# Fitting a nanobody to the helices of a Dps family protein

A tryptophan, with its broad double ring, is the most distinctive residue of the site explored here. It sits in a helix of a DNA-binding ferritin-like protein (Dps family) from Actinomycetes, and it shares the site with a phenylalanine, a leucine and several acidic side chains. The binder is a nanobody, edited in successive variants that are each built on the best design so far and compared with it. Every structure and every effect on binding described here is a computer prediction, presumably a reasonable guess but never a measurement.

The target, possibly one domain of the full protein: MNNLLNRLVGDKKAWKRMEARAAELPADYRTVYSEMKSYMWRFTAGDGMDIVAILRDVLDLFETEAAAGRPVVEVTGTDLAAFCDAWLPEQHDAYRDKLRANLNEVAQKLS

The starting nanobody: QVQLVESGGGLVQPGGSLRLSCAASGFTNKILIMGWYRQAPGKQRELVARFLRRKLPYYADSVKGRFTISGDNAKNTVYLQMNSLKPEDTAVYYCNALTRDSYGGYTLEEYWGQGTQVTVSS

Predicted complex (target, then binder):
Amino acid sequence: MNNLLNRLVGDKKAWKRMEARAAELPADYRTVYSEMKSYMWRFTAGDGMDIVAILRDVLDLFETEAAAGRPVVEVTGTDLAAFCDAWLPEQHDAYRDKLRANLNEVAQKLS
Amino acid sequence: QVQLVESGGGLVQPGGSLRLSCAASGFTNKILIMGWYRQAPGKQRELVARFLRRKLPYYADSVKGRFTISGDNAKNTVYLQMNSLKPEDTAVYYCNALTRDSYGGYTLEEYWGQGTQVTVSS
Repeated sequence: MNNLLNRLVGDKKAWKRMEARAAELPADYRTVYSEMKSYMWRFTAGDGMDIVAILRDVLDLFETEAAAGRPVVEVTGTDLAAFCDAWLPEQHDAYRDKLRANLNEVAQKLS
Repeated sequence: QVQLVESGGGLVQPGGSLRLSCAASGFTNKILIMGWYRQAPGKQRELVARFLRRKLPYYADSVKGRFTISGDNAKNTVYLQMNSLKPEDTAVYYCNALTRDSYGGYTLEEYWGQGTQVTVSS
């Protein structure tokens, strides 16, 4: 996990700062954030910067809501997968976008 | 000037319906969450419904199935359709928005409307 993320993330210092921020979240938020990372990385396209930008916004939200004293389930609801999916690109299934990117890479390698 | 302006409150009989609107203006940053809170006399303000990135609704258990939050991206507006209203729904309803701080911090700023009164009584 960490080695793949390091290869995919263009700014390793920014990523380490995000991980440090996440570690300071209350326990319920930390658990959810960790599970979101694992789920969302399955939908990466390209260098993963889209997922990093999403996780930064999620982290900002979680810090704000935790500071307000809200339980994490009031932020995410009980359907955590639906919460995660709401952050992912809305145009196409992320899996479908990944398949399209793979086809284009084959074409580029043949040119 | 950032503003949230609520409308649509009023007096209604039990079982009736109302539709609240909240128009957001003056926001220069992306709004991540818009939603509705309510406060009855002598009670703390409580979450009613929220709308994550104009995609995913969340509802308090007390209103689930009766209230629907929706949005209009073209008008930068969020709505709360309230059906099957009960006297317990009587409260001042406040629009709320969370957006990125304009000075670039790692936190979001909360903005509140002035509220609209909903009264459900026979």

Residues are numbered sequentially along each chain, without an antibody numbering scheme. CDR1, CDR2 and CDR3 are the nanobody's variable loops, and all replacements are in the nanobody.

## Around target L61 and the flank of CDR3

The first variant combines I33V in CDR1 with L98I in CDR3. The starting design has no reliable binding pose, so neither old residue has known contacts. Predicted affinity increases, and the pair is carried forward. I98 now rests against target L61, which V33 just grazes. Greasy, beta-branched side chains plausibly suit this leucine, though neither replacement can be credited alone.

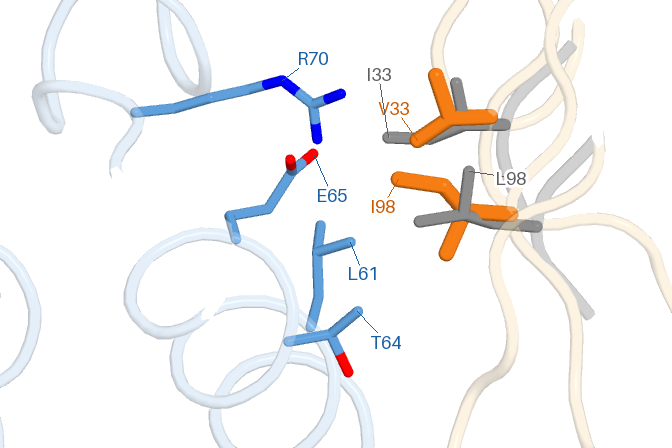
L98I and I33V near target L61, T64, E65 and R70, with old side chains in gray, new ones in orange and target residues in blue. The close-ups each come from a single predicted structure, whose polar contacts are dashed; the description keeps to bonds found in a majority of the models.

Next comes Y106E, at a CDR3 tyrosine that lies against target R56. Predicted affinity holds steady, and the tyrosine stays. The glutamate might have paired with the arginine but finds no lasting partner, which suggests that the tyrosine's contact is worth little.

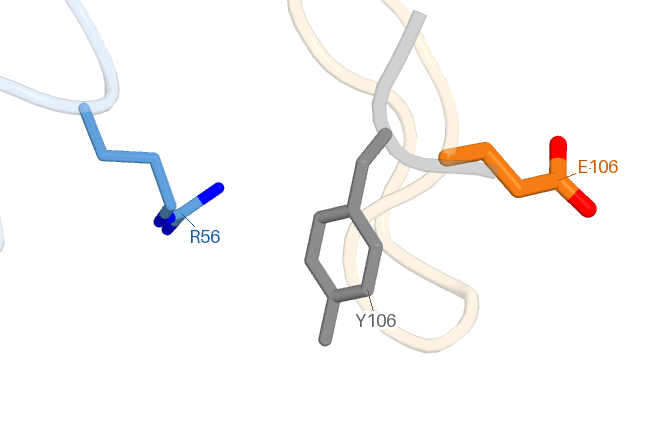
Y106E beside target R56.

L52T and L108R together replace two leucines. In CDR2, L52 touches target F83 and W87, while in CDR3, L108 touches target D60, L61 and T64. Predicted affinity decreases sharply, and the variant is dropped. No dependable pose remains. Threonine offers the aromatic rings less nonpolar surface, and arginine brings a charge close to L61, so either could be responsible.

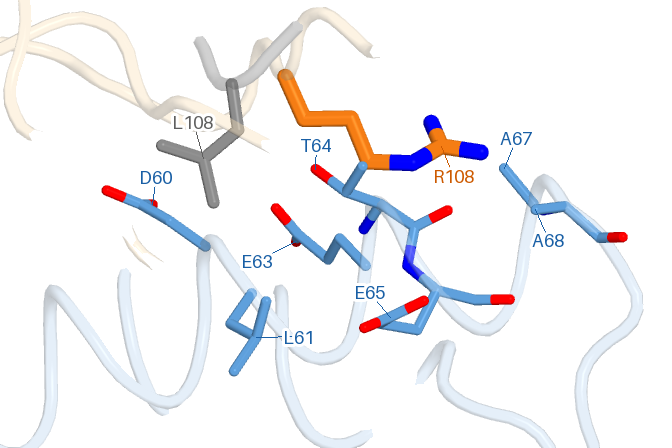
L108R near target D60, L61, T64 and E65, with the variant laid onto the earlier design's pose.

## Target W87 and L61, between the loops

R53V replaces a CDR2 arginine that leans on target W87 and hydrogen-bonds to the backbone of target A86. There is little change in predicted affinity, so R53 remains. The valine packs against A86 and W87 without the hydrogen bond. Elsewhere, binder I98 gains contact with target E65, binder E110 moves close to that same like-charged residue, and binder R100 moves away from target R56. These gains and losses may simply cancel.

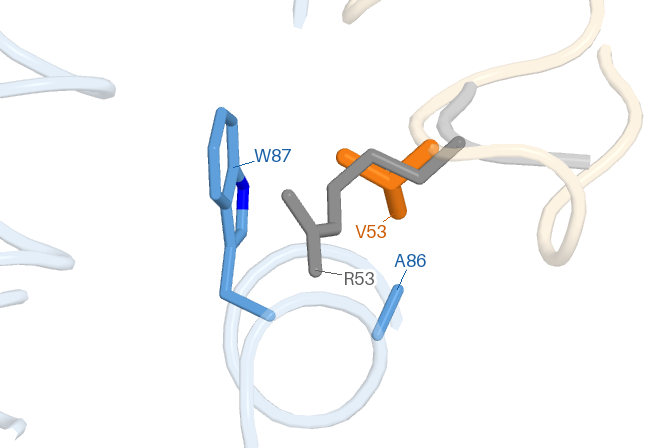
R53V next to target A86 and W87.

I98T puts a threonine where the CDR3 isoleucine meets target L61. The result is a decrease in predicted affinity, and I98 is kept. The pose becomes uncertain. Threonine is also beta-branched, but it is smaller and carries a hydroxyl, so this spot probably needs nonpolar bulk as well as shape.

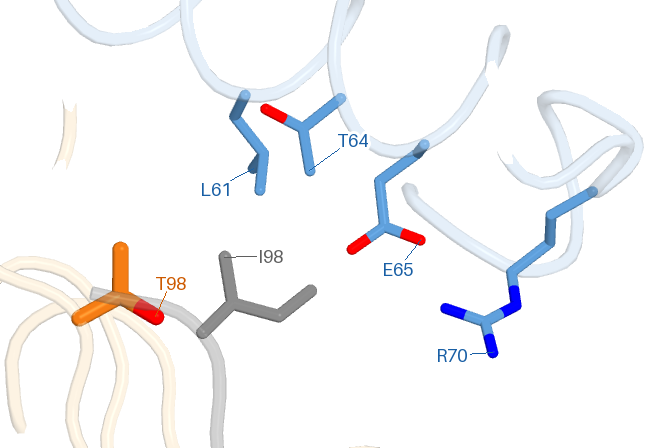
I98T among target L61, T64, E65 and R70.

Another variant pairs I98L with Y106D, changing the residues that touch target L61 and R56, respectively. Predicted affinity decreases, and neither is adopted. Again the binder cannot be placed with confidence. Since position 106 tolerates glutamate, suspicion falls on the leucine, which also occupies position 98 in the unplaced starting design. Aspartate is not tested alone, however.

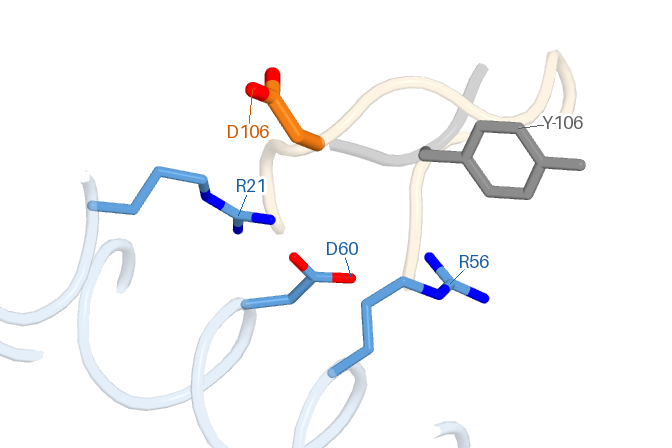
Y106D with target R21, R56 and D60, the variant laid onto the earlier design's pose.

R53F and K55W bring two aromatic rings into CDR2. R53 contacts target W87 and the A86 backbone, and K55 lies against A86. The modelled affinity decreases, so both old residues stay. With no trustworthy pose, the cause is unclear, although two rigid rings may be hard to fit where flexible chains sat.

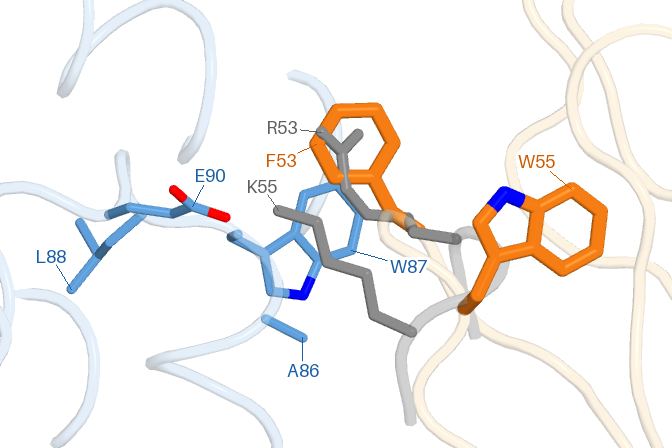
R53F and K55W near target A86, W87, L88 and E90.

## CDR1 and the surface from target R70 to W87

K30N changes a CDR1 lysine that has no persistent contact with the target. Predicted affinity increases, and this becomes the best design so far. The asparagine makes no stable contact either, though binder L56 now reaches target A86. The loops may settle differently, but the contacts at position 30 do not explain the gain.

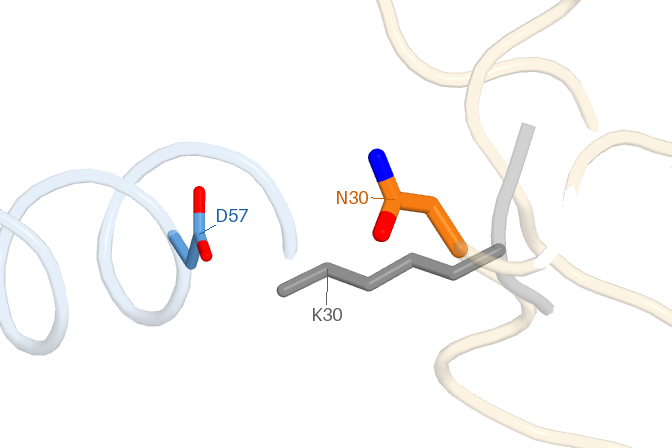
K30N and target D57.

L52W arrives together with E110G. Binder L52 sits on target F83 and W87, and E110, in CDR3, forms a salt bridge with target R70. A large decrease in predicted affinity follows, and the variant is discarded. It has no reliable pose. Tryptophan may crowd the target's rings, while glycine removes a charge pair and can loosen the loop. Their shares of the damage cannot be separated.

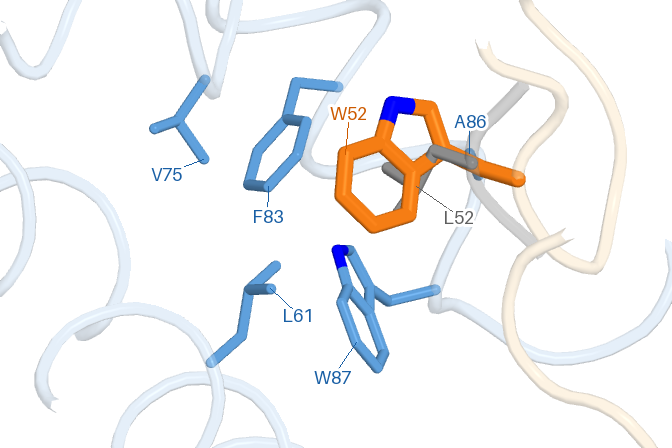
L52W among target L61, V75, F83, A86 and W87.

Y58I replaces a CDR2 tyrosine that rests on target E74 and G77. Here predicted affinity increases, and I58 is carried forward. The isoleucine contacts target T76 and G77, where a helix gives way to a loop. Framework residue Y37 of the binder gains a hydrogen bond to E74, while binder R50 loses its bond to the E74 backbone and moves near target R70. The compact side chain seems to let the binder seat itself better, despite those costs.

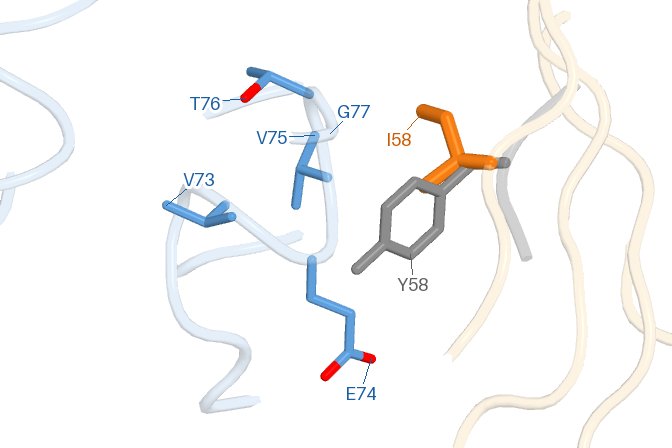
Y58I beside the target stretch from V73 to G77.

Two CDR1 replacements follow, N30R and L32I. N30 has no regular partner, while L32 touches target L61 and W87. Predicted affinity is essentially unchanged, and the pair is left behind. R30 finds no partner, I32 keeps only the W87 contact, and binder L52 picks up target A86. The packing appears to shift without improving.

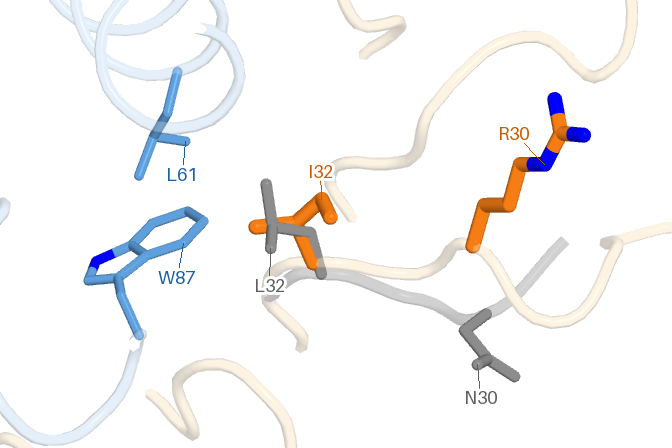
L32I and N30R with target L61 and W87.

## CDR2 at target A86

R53L and R54F replace neighboring arginines. R53 still touches target W87 and bonds to the A86 backbone, whereas R54 has no consistent contact. The pair increases predicted affinity and joins the best design so far. L53 packs against A86 and W87, and F54 stays unengaged. At target L61, binder V33 settles in as binder L32 lets go. Leucine may cover the tryptophan well, but valine here brought no gain, and the contribution of F54 is unknown.

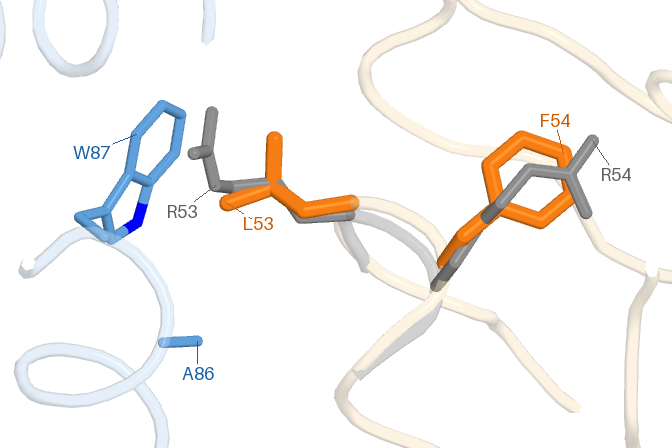
R53L and R54F near target A86 and W87.

K55W is now tried alone, at a lysine that both touches target A86 and hydrogen-bonds to its backbone. Predicted affinity decreases, and K55 is retained. The tryptophan keeps the packing but loses the hydrogen bond. Backbone carbonyls near the end of a helix often welcome a flexible, positively charged donor, a role the ring presumably cannot fill.

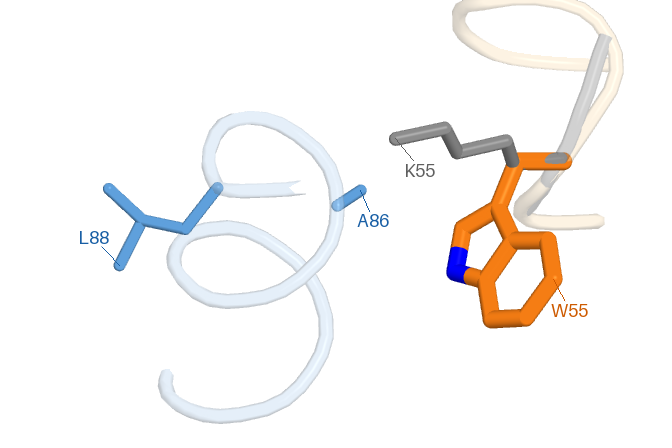
K55W beside target A86 and L88.

K55R changes the same lysine at target A86, this time alongside Y106E, whose tyrosine no longer has a steady contact. Predicted affinity stays level, so neither is taken up. R55 preserves the A86 packing and hydrogen-bonds to the backbones of target A86 and L88, while E106 only brushes target D60. Arginine appears to do the lysine's job, with no evident reward for reaching L88.

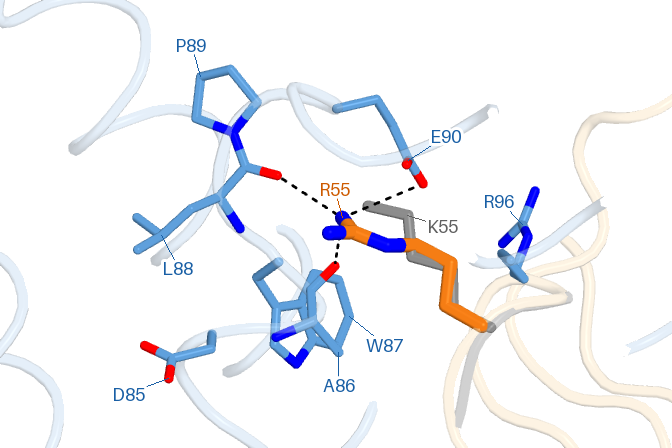
K55R near target D85 through E90 and R96, with the old binder laid onto the new pose.

## The acidic residues D57, D60 and E65

N30R on its own replaces the CDR1 asparagine, which still has no lasting contact. The prediction shows no real change in affinity, and N30 stays. R30 does form a salt bridge with target D57. Charge pairs at the edge of an interface compete with water, which may be why this one adds nothing evident.

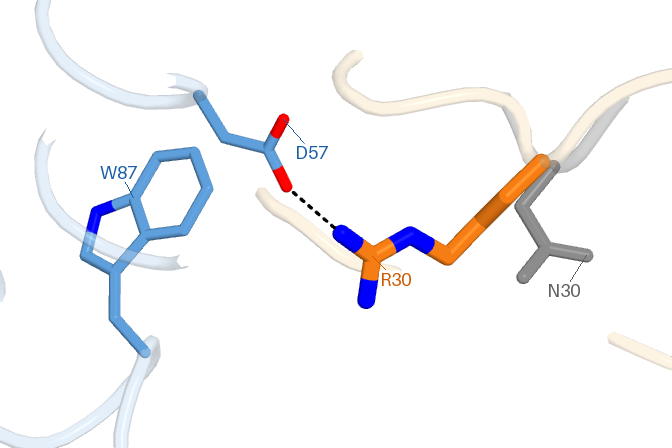
N30R with target D57 and W87.

R100P replaces a CDR3 arginine that forms salt bridges with target D57 and D60. Predicted affinity decreases, and the proline is rejected. It has no stable contact with the target. Losing the positive charge beside these aspartates is a likely cause, and proline may also constrain the loop.

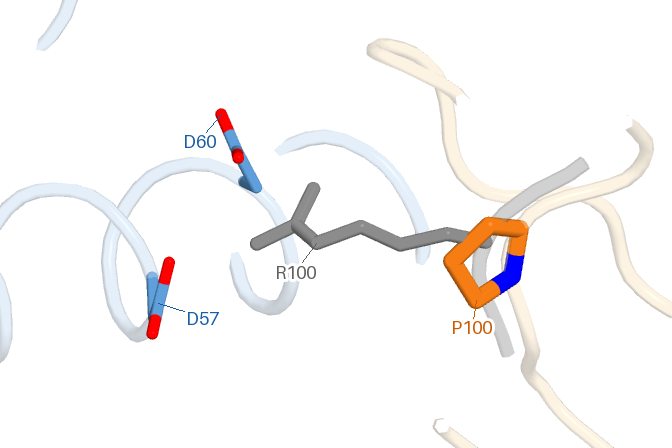
R100P opposite target D57 and D60.

E109Y changes a CDR3 glutamate with no regular target partner. Predicted affinity barely moves, and E109 is kept. The tyrosine is equally out of contact, so this position probably matters little to the interface.

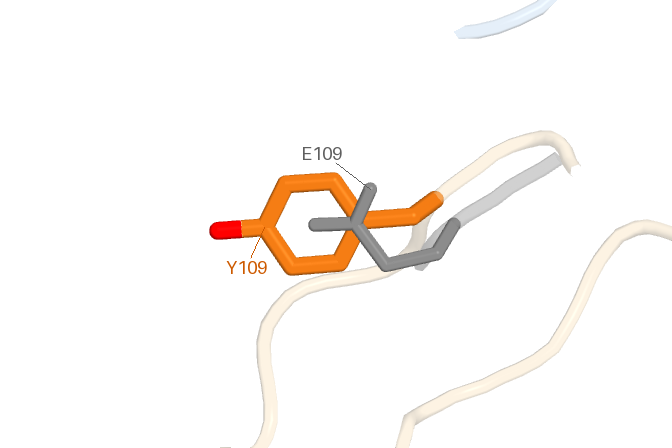
E109Y, with no target residue close enough to be drawn.

R100K puts lysine in place of the arginine that pairs with target D57 and D60. The variant has about the same predicted affinity, and R100 remains. K100 keeps only the bridge to D57. Set beside the proline result, this suggests that a flexible positive side chain matters more than reaching both aspartates.

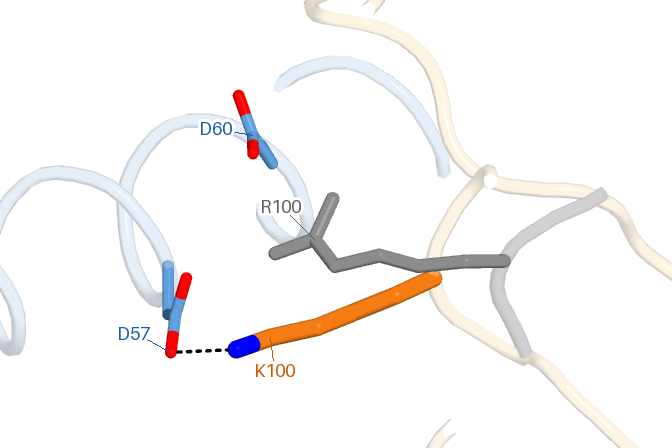
R100K opposite target D57 and D60.

R50H replaces a CDR2 arginine that forms a salt bridge with target E65 while sitting near the like-charged target R70. Predicted affinity decreases, so R50 stays. The histidine makes only glancing contact with target E65, E74 and V75. Shorter and mostly uncharged, it probably gives up more with the bridge than it gains from easing the repulsion.

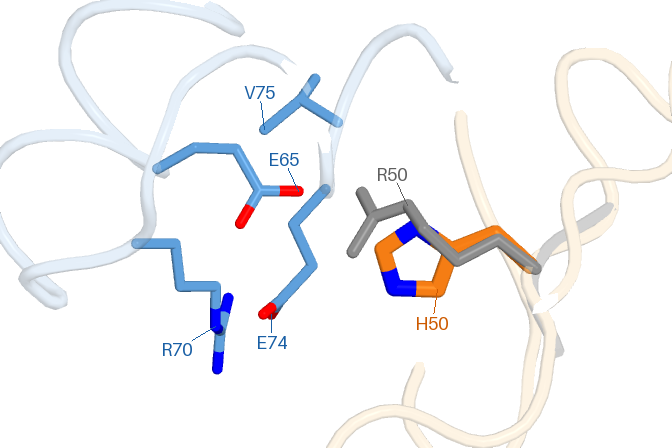
R50H among target E65, R70, E74 and V75.

## The whole interface

The best design overall carries K30N, I33V, R53L, R54F, Y58I and L98I. Its predicted affinity is far higher than that of the start, and its interface is modelled with confidence.

Its sequence: QVQLVESGGGLVQPGGSLRLSCAASGFTNNILVMGWYRQAPGKQRELVARFLLFKLPIYADSVKGRFTISGDNAKNTVYLQMNSLKPEDTAVYYCNAITRDSYGGYTLEEYWGQGTQVTVSS

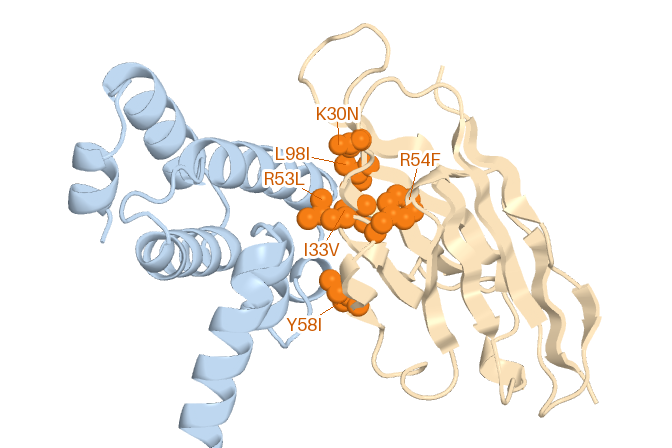
The final complex, with the target in pale blue, the binder in pale orange and side chains that differ from the start as orange spheres.

The predictions favor nonpolar side chains of moderate size over the target's hydrophobic residues. Binder V33, I98 and L108 cover target L61, with isoleucine the best supported choice at 98. Binder L52, L53 and L56 share the patch formed by target A82, F83, A86 and W87, and I58 suits target T76 and G77 better than tyrosine does.

Around that packing, they favor long, positively charged side chains: arginine at binder position 50 for target E65, arginine or lysine at 100 for target D57 and D60, and lysine or probably arginine at 55 for the A86 backbone. Binder E110 pairs with target R70, and framework Y37 and L47 meet target E74, although none of these is tested alone. Binder positions 106 and 109 look tolerant, and a salt bridge from position 30 brings no predicted benefit.

The replacements to avoid are threonine at 98, tryptophan at 55, proline at 100 and histidine at 50. The largest predicted losses come from changing L52 together with L108 or E110, so those residues are best left as they are.